Side-chain changes in a minibinder against molybdenum cofactor guanylyltransferase

The target is molybdenum cofactor guanylyltransferase from Alphaproteobacteria.

Target sequence: MNNSLDSDHVGYLLLAGGQSRRMGGGDKNLMLLGGKPLLQHVLDRIDIGTAPVLLNANGDAARYASFDMPVRADVVDGFAGPLAGILTGLEWAAREYPEISHMISLATDAPFLPRDLPTRLMAGLIDAGADIAQAASPDNMDGNTRRHPVFAIWPVALAVDLRHALVDQDIRKIDDFTARYHCAVVPFEGMPDPFMNLNRPEDFAIAQDYI

Starting binder sequence: DSERRREVRRARDQAFAAFRLFFAQILQFAQVQRALRRVDDDDSDSDDDDDDDDDDRARRRRYRRALRYLRRQIERAFDRFLRALAAYLEAAAS

Modelled complex:
Amino acid sequence: MNNSLDSDHVGYLLLAGGQSRRMGGGDKNLMLLGGKPLLQHVLDRIDIGTAPVLLNANGDAARYASFDMPVRADVVDGFAGPLAGILTGLEWAAREYPEISHMISLATDAPFLPRDLPTRLMAGLIDAGADIAQAASPDNMDGNTRRHPVFAIWPVALAVDLRHALVDQDIRKIDDFTARYHCAVVPFEGMPDPFMNLNRPEDFAIAQDYI
Amino acid sequence: DSERRREVRRARDQAFAAFRLFFAQILQFAQVQRALRRVDDDDSDSDDDDDDDDDDRARRRRYRRALRYLRRQIERAFDRFLRALAAYLEAAAS
Repeated sequence: MNNSLDSDHVGYLLLAGGQSRRMGGGDKNLMLLGGKPLLQHVLDRIDIGTAPVLLNANGDAARYASFDMPVRADVVDGFAGPLAGILTGLEWAAREYPEISHMISLATDAPFLPRDLPTRLMAGLIDAGADIAQAASPDNMDGNTRRHPVFAIWPVALAVDLRHALVDQDIRKIDDFTARYHCAVVPFEGMPDPFMNLNRPEDFAIAQDYI
Repeated sequence: DSERRREVRRARDQAFAAFRLFFAQILQFAQVQRALRRVDDDDSDSDDDDDDDDDDRARRRRYRRALRYLRRQIERAFDRFLRALAAYLEAAAS
């Protein structure tokens, strides 16, 4: 019997990302698609169940009160990009849930993310014997793959090295950090790109056809 | 040659990262062991009613299951470290 990851030891990190200036400066994950916030679309597509979940978002946490989940701002100030949010989730899990070995990170502005993303990331990690696994999808039919590093599974134990990389080594890009580790790439398919995020009003018009 | 030196440095950095992750997972295991010991130490009366005993038994089972799971993750991390170390030593020797 293969020694698979057990979903009872996996938590979820929802990354709110920055404010969208193209959408008027509000929170993208609270904008409505078919009458439902993007964050709710993301939650509806994956079955978190009773797993630990954290929303990483800066600013007033009260704007997410209706989602009944903990909200934490970045634990380190002055850093752009997703590594600060990932660190926040890993440190939160290490402190609050000692039995959680891994966290799955997700963007909250990609309402068509694969429903089997968690299962595929967990399996990909184990099958490759890897430390980290990241999602990918085809890049415009030219044979290349596009990685989506925000959609990934991370060992909680990485928190110490990640904090050092961010604070002491000024590493800001996910790929610069993950280059130290065996990182598996898990391919997904779908039309449109299942990791399509909605950044502009025209993206919402296109997305309406797929709900 | 500069590309060979970059490959040797990359292999070295990967071996160090794999060791750090292995060691960090040992620390996580120890944290769960401490949590389990706190359940045992707080239970000062083994003749408490069945409801309290059932809750404590469930918590102890959950932590023991987590420890077995984390031990397997530590073994995986150690194996990855040994492979990364071997790759570094071969690159450095050639």

All structures and effects on binding described here come from computation, not from experiment.

1. The effect of Q25V and Y69L is a predicted reduction in target engagement relative to the parent (the best design so far, here the starting binder). On binder helix 1, V25 packs against target A157, which glutamine only grazes. On helix 2, Y69 lies against target L5, D6, H9 and S101 and hydrogen-bonds to S101, whereas the shorter leucine retains only H9. Binder Q28 also loses its hydrogen bond to the target P98 backbone. The modest gain at position 25 probably fails to offset these losses, and the parent stays.

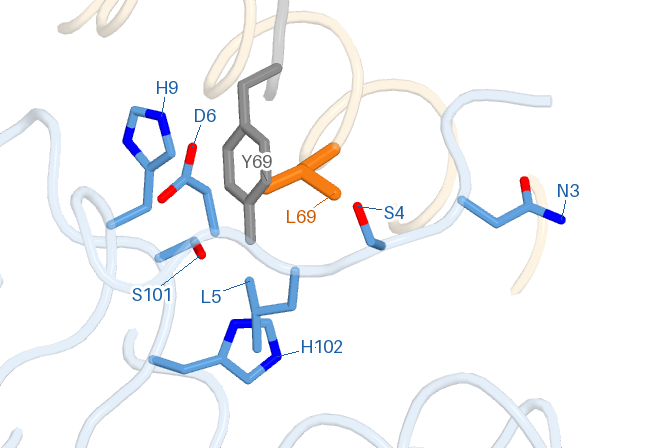
Y69L beside target L5, D6, H9 and S101, with the old side chain in gray, the new one in orange and target residues in blue. Here and below, any dashes link polar atoms that lie close in one sampled model; the description keeps to bonds found in a majority of the models.

2. A17I, R72E and R80I render the binder far less potent in prediction, and no reliable complex is obtained. In the parent, A17 on helix 1 sits against target R180 and Y181, where a branched isoleucine may not fit. R80 on helix 2 forms a salt bridge with target D131, which isoleucine cannot do, while R72 has no persistent contact. Crowding and the lost charge pair are both plausible causes.

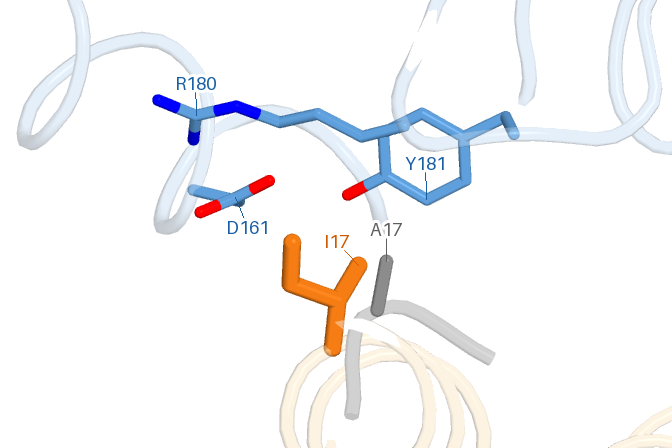
A17I with target D161, R180 and Y181.

3. R72K and R80G yield a binder that is expected to grip the target less firmly than the parent. Position 72 has no stable contact as either arginine or lysine. Glycine at 80 gives up the packing on target A130 and D131 and the salt bridge to D131, and it also suits a helix poorly. Position 80 is therefore the likelier source of the decline, although the changes are not tested separately.

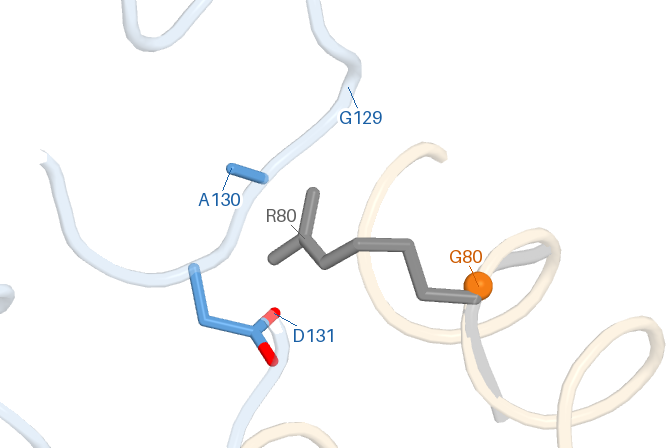
R80G with target G129, A130 and D131.

4. Under the R20P and L21A variant, the modelled interaction is strongly disfavoured, with no dependable placement of the binder. In the parent, R20 pairs with target D161, and L21 rests on a largely hydrophobic patch formed by target P155, A157, L158 and Y181, with D131 alongside. Alanine is probably too short to fill this site. Proline removes the charge and is likely to distort helix 1, so either change could suffice.

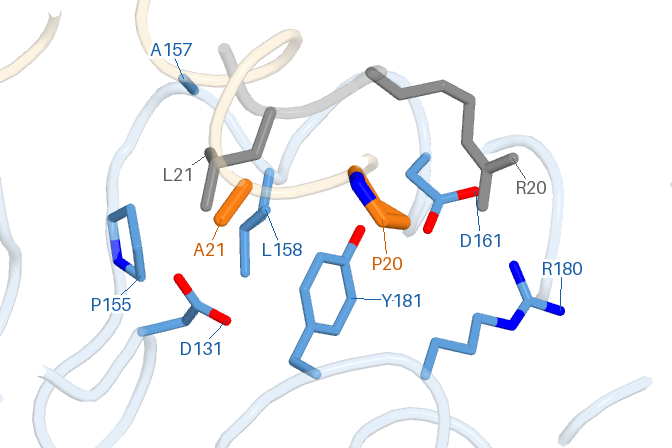
L21A and R20P with target P155, A157, L158, D161 and Y181.

5. Carrying L21D and L70K, the binder is predicted to interact far more weakly than the parent, and its position on the target is again unresolved. Aspartate at 21 would bring a negative charge onto the hydrophobic patch and close to target D131, a likely penalty. L70 on helix 2 only brushes target P98 and S101, but a lysine there might disturb packing within the binder.

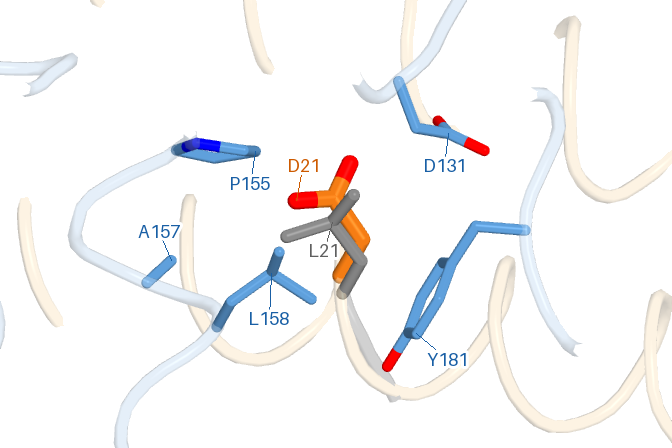
L21D, with the variant superposed on the parent's pose, beside target D131, P155, A157, L158 and Y181.

6. The binder is modified by Q28H and V32T, both on helix 1, and its predicted affinity rises. H28 keeps the hydrogen bonds that glutamine makes to the backbone of target P98 and I100, and its ring adds packing on target V156. T32 packs on P98 as valine does, while its hydroxyl adds a hydrogen bond to that residue's backbone. Binder A35 and Y63 gain contacts with target P98 and E99, respectively, though Y69 loses its bond to target S101. The pair appears to suit a loop that offers both exposed backbone and a nonpolar proline ring. This variant becomes the parent.

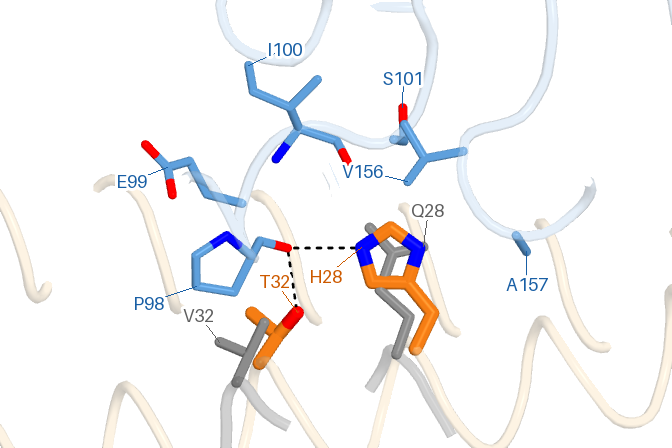
Q28H and V32T with target P98, E99, I100 and V156.

7. The effect of Q14Y, Q31I and T32M on computed target engagement is a large reduction. Y14 exchanges glutamine's contacts with target A179 and R180 for packing on H182, and position 31 touches the target only lightly with either side chain. M32 packs on target A94 and P98 but cannot reproduce the threonine hydrogen bond. Binder H28 also loses both of its bonds to the target backbone, suggesting that these bulkier, less polar residues unsettle the hold on the P98 loop.

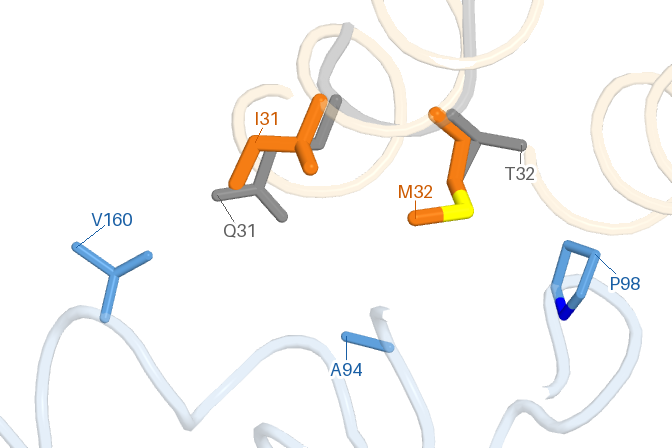
T32M and Q31I, with the parent superposed on the variant's pose, beside target A94, P98 and V160.

8. R65L and L70Q, both on helix 2, render the binder much less potent in prediction, leaving no credible bound arrangement. In the current parent, R65 forms a salt bridge with target D8, which leucine cannot maintain. L70 has only marginal contact with target P98 and S101, so any cost of making it polar may arise within the binder's own fold.

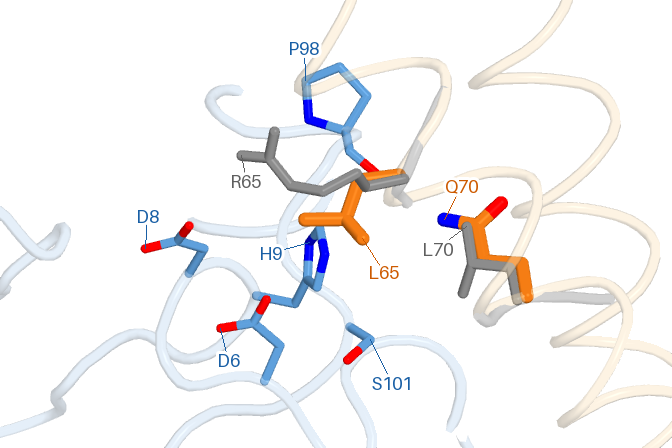
R65L and L70Q, with the variant superposed on the parent's pose, beside target D8, H9, P98 and S101.

9. A18Y and R80K yield a binder that is predicted to grip the target more firmly. A18 on helix 1 makes no lasting contact, whereas tyrosine reaches far enough to pack on target D131 and Y181 and to hydrogen-bond with D131 and the H182 backbone. K80 gives up arginine's packing on D131 but preserves the salt bridge and a hydrogen bond to the target G129 backbone. Binder L21 ceases to touch D131, and R20 gains contact with target H164. The tyrosine probably supplies most of the benefit, and both changes are carried forward.

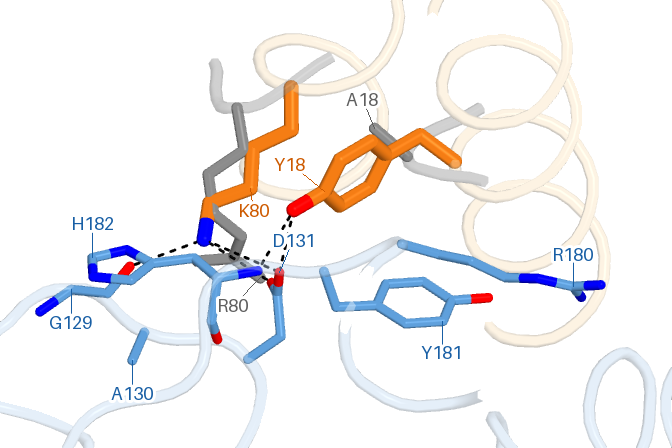
R80K and A18Y with target G129, D131, Y181 and H182.

10. Under the A17I, R65S and A66E variant, the predicted interaction is heavily disfavoured, and the complex cannot be modelled with confidence. Isoleucine again replaces the small alanine facing target R180 and Y181, and serine cannot restore the R65 salt bridge to target D8. A66 on helix 2 packs against target E99, so glutamate would bring like charges together. Any of the three could be responsible.

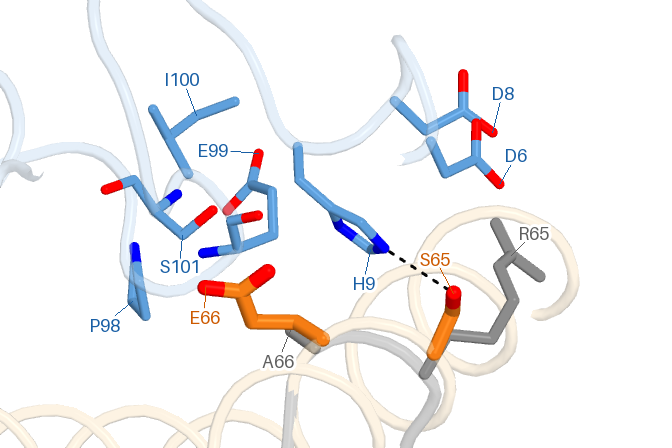
A66E and R65S with target D8, H9 and E99.

11. Carrying L21G and L70S, the binder forms a modelled interaction far weaker than that of the parent. Without a side chain, position 21 no longer packs on target A157, L158 and Y181, and S70 loses leucine's faint contact with target S101. The binder shifts, and Y18 loses its hydrogen bond and packing with target D131. This is consistent with L21 seating helix 1, although none of its replacements is tested alone.

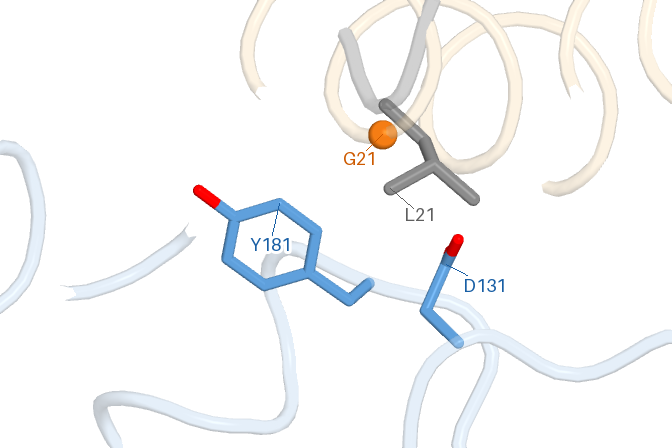
L21G, with the parent superposed on the variant's pose, beside target D131 and Y181.

12. The binder is modified by Q14E, A17Q and Y63W, and its predicted affinity falls sharply. Q14 packs on target R180 and bonds to its backbone, whereas E14 makes no persistent contact despite its complementary charge. Q17 gains a hydrogen bond to target Y181, but binder L21 loses its packing on that ring. On helix 2, W63 contacts target P98 where tyrosine contacts E99. As with isoleucine, a larger residue at 17 may prevent helix 1 from settling closely.

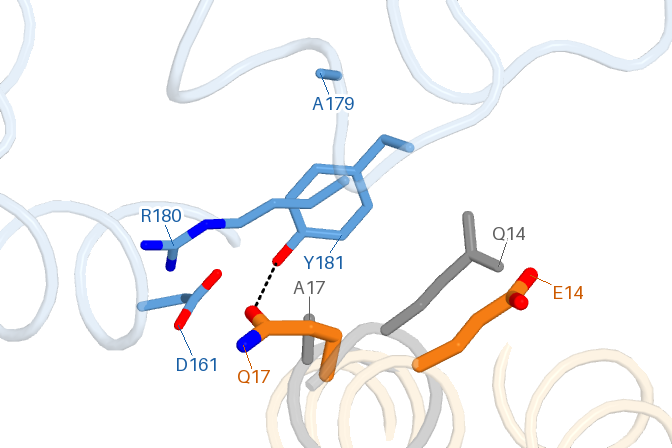
A17Q and Q14E with target A179, R180 and Y181.

13. The effect of Y18Q and R62M is a marked reduction in predicted target engagement, with the binder adopting a different pose. Q18 retains none of tyrosine's contacts with target D131, Y181 and H182. Position 62 on helix 2 loses its positive charge and packs on target A94 in place of the acidic E99. Because earlier parents dock with only alanine at 18, the loss of tyrosine may not be the whole explanation.

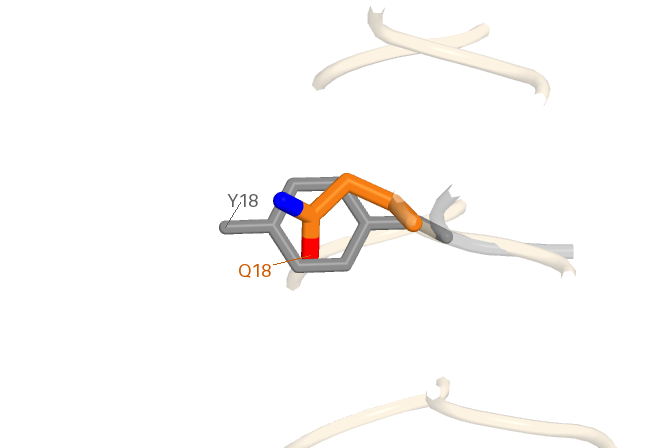
Y18Q, with the parent superposed on the variant's pose and no target residue near enough to be drawn.

14. A24G, Q25Y and Q31R, all on helix 1, render the binder more potent in prediction. R31 keeps glutamine's hydrogen bond to the target A94 backbone and adds packing on that residue. Y25 lies against target A157, as glutamine does in the parent. G24 loosens alanine's contact with target A157 and V160, and binder Y69 leaves target L5. The longer side chain at 31 may help, but the contacts do not clearly account for the gain. All three changes enter the parent.

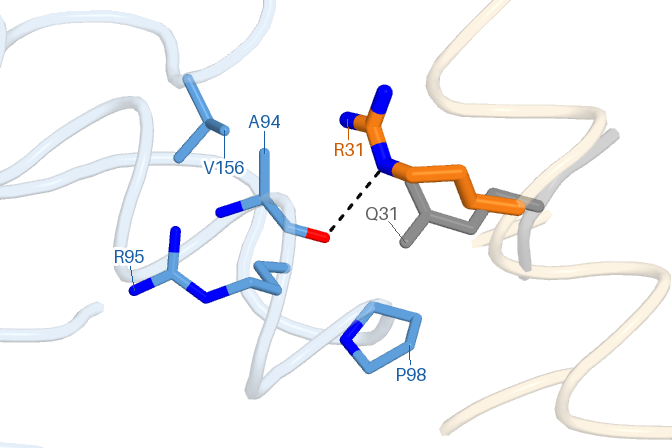
Q31R with target A94, R95, P98 and V156.

15. Q14R and R68E yield a binder that is expected to grip the target about as firmly as the parent. R14 still packs on target R180 but lacks glutamine's hydrogen bond to its backbone, suggesting that this bond is dispensable. Position 68 on helix 2 has no stable contact with either charge. The parent is retained.

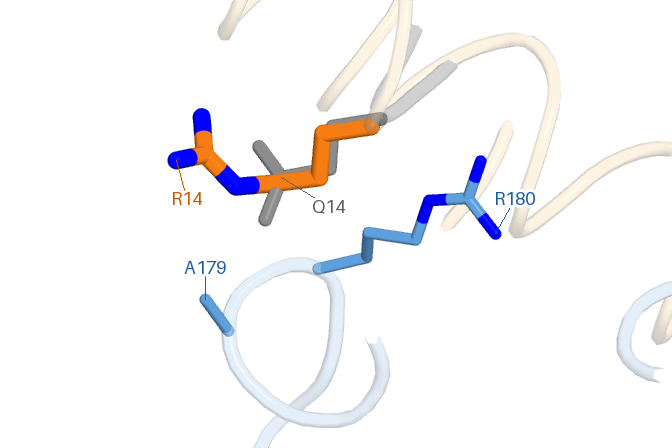
Q14R with target A179 and R180.

The best design overall is variant 14, which carries A18Y, A24G, Q25Y, Q28H, Q31R, V32T and R80K. Its interface is modelled with confidence, and its predicted binding is far better than that of the starting binder.

Final binder sequence: DSERRREVRRARDQAFAYFRLFFGYILHFARTQRALRRVDDDDSDSDDDDDDDDDDRARRRRYRRALRYLRRQIERAFDKFLRALAAYLEAAAS

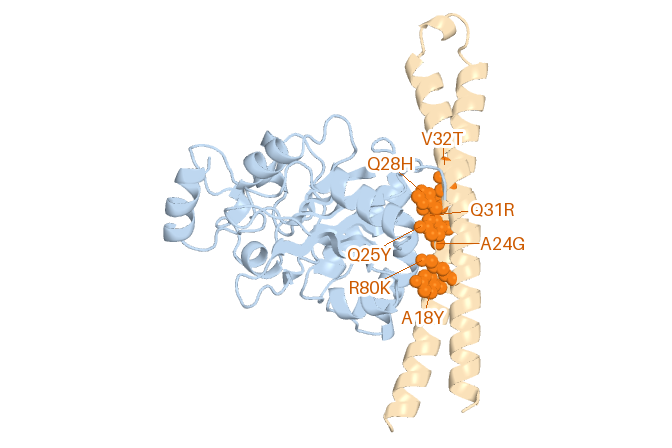
The final complex, with the target in pale blue, the binder in pale orange and side chains that differ from the start as orange spheres.

The predictions favour an interface centred on binder helix 1, although all position-level preferences are inferred from combined changes. They favour a small residue at 17 against target R180 and Y181, tyrosine at 18 reaching target D131 and H182, and a hydrophobic leucine at 21 on target A157, L158 and Y181. Further along, H28, R31 and T32 combine packing with hydrogen bonds to the target backbone at A94, P98 and I100. Helix 2 contributes Y69 against target S101 and H102. Acidic target residues are best met by positive side chains, with binder R20 at D161, R65 at D8, R62 near E99, and R76 and K80 at D131.

The predictions argue against enlarging position 17, shrinking or charging position 21, placing proline in helix 1, putting an acidic residue opposite target E99, and removing the positive charges at 65 and 80. They also favour retaining binder L70, since every variant that makes it polar fares much worse, albeit always alongside another suspect change.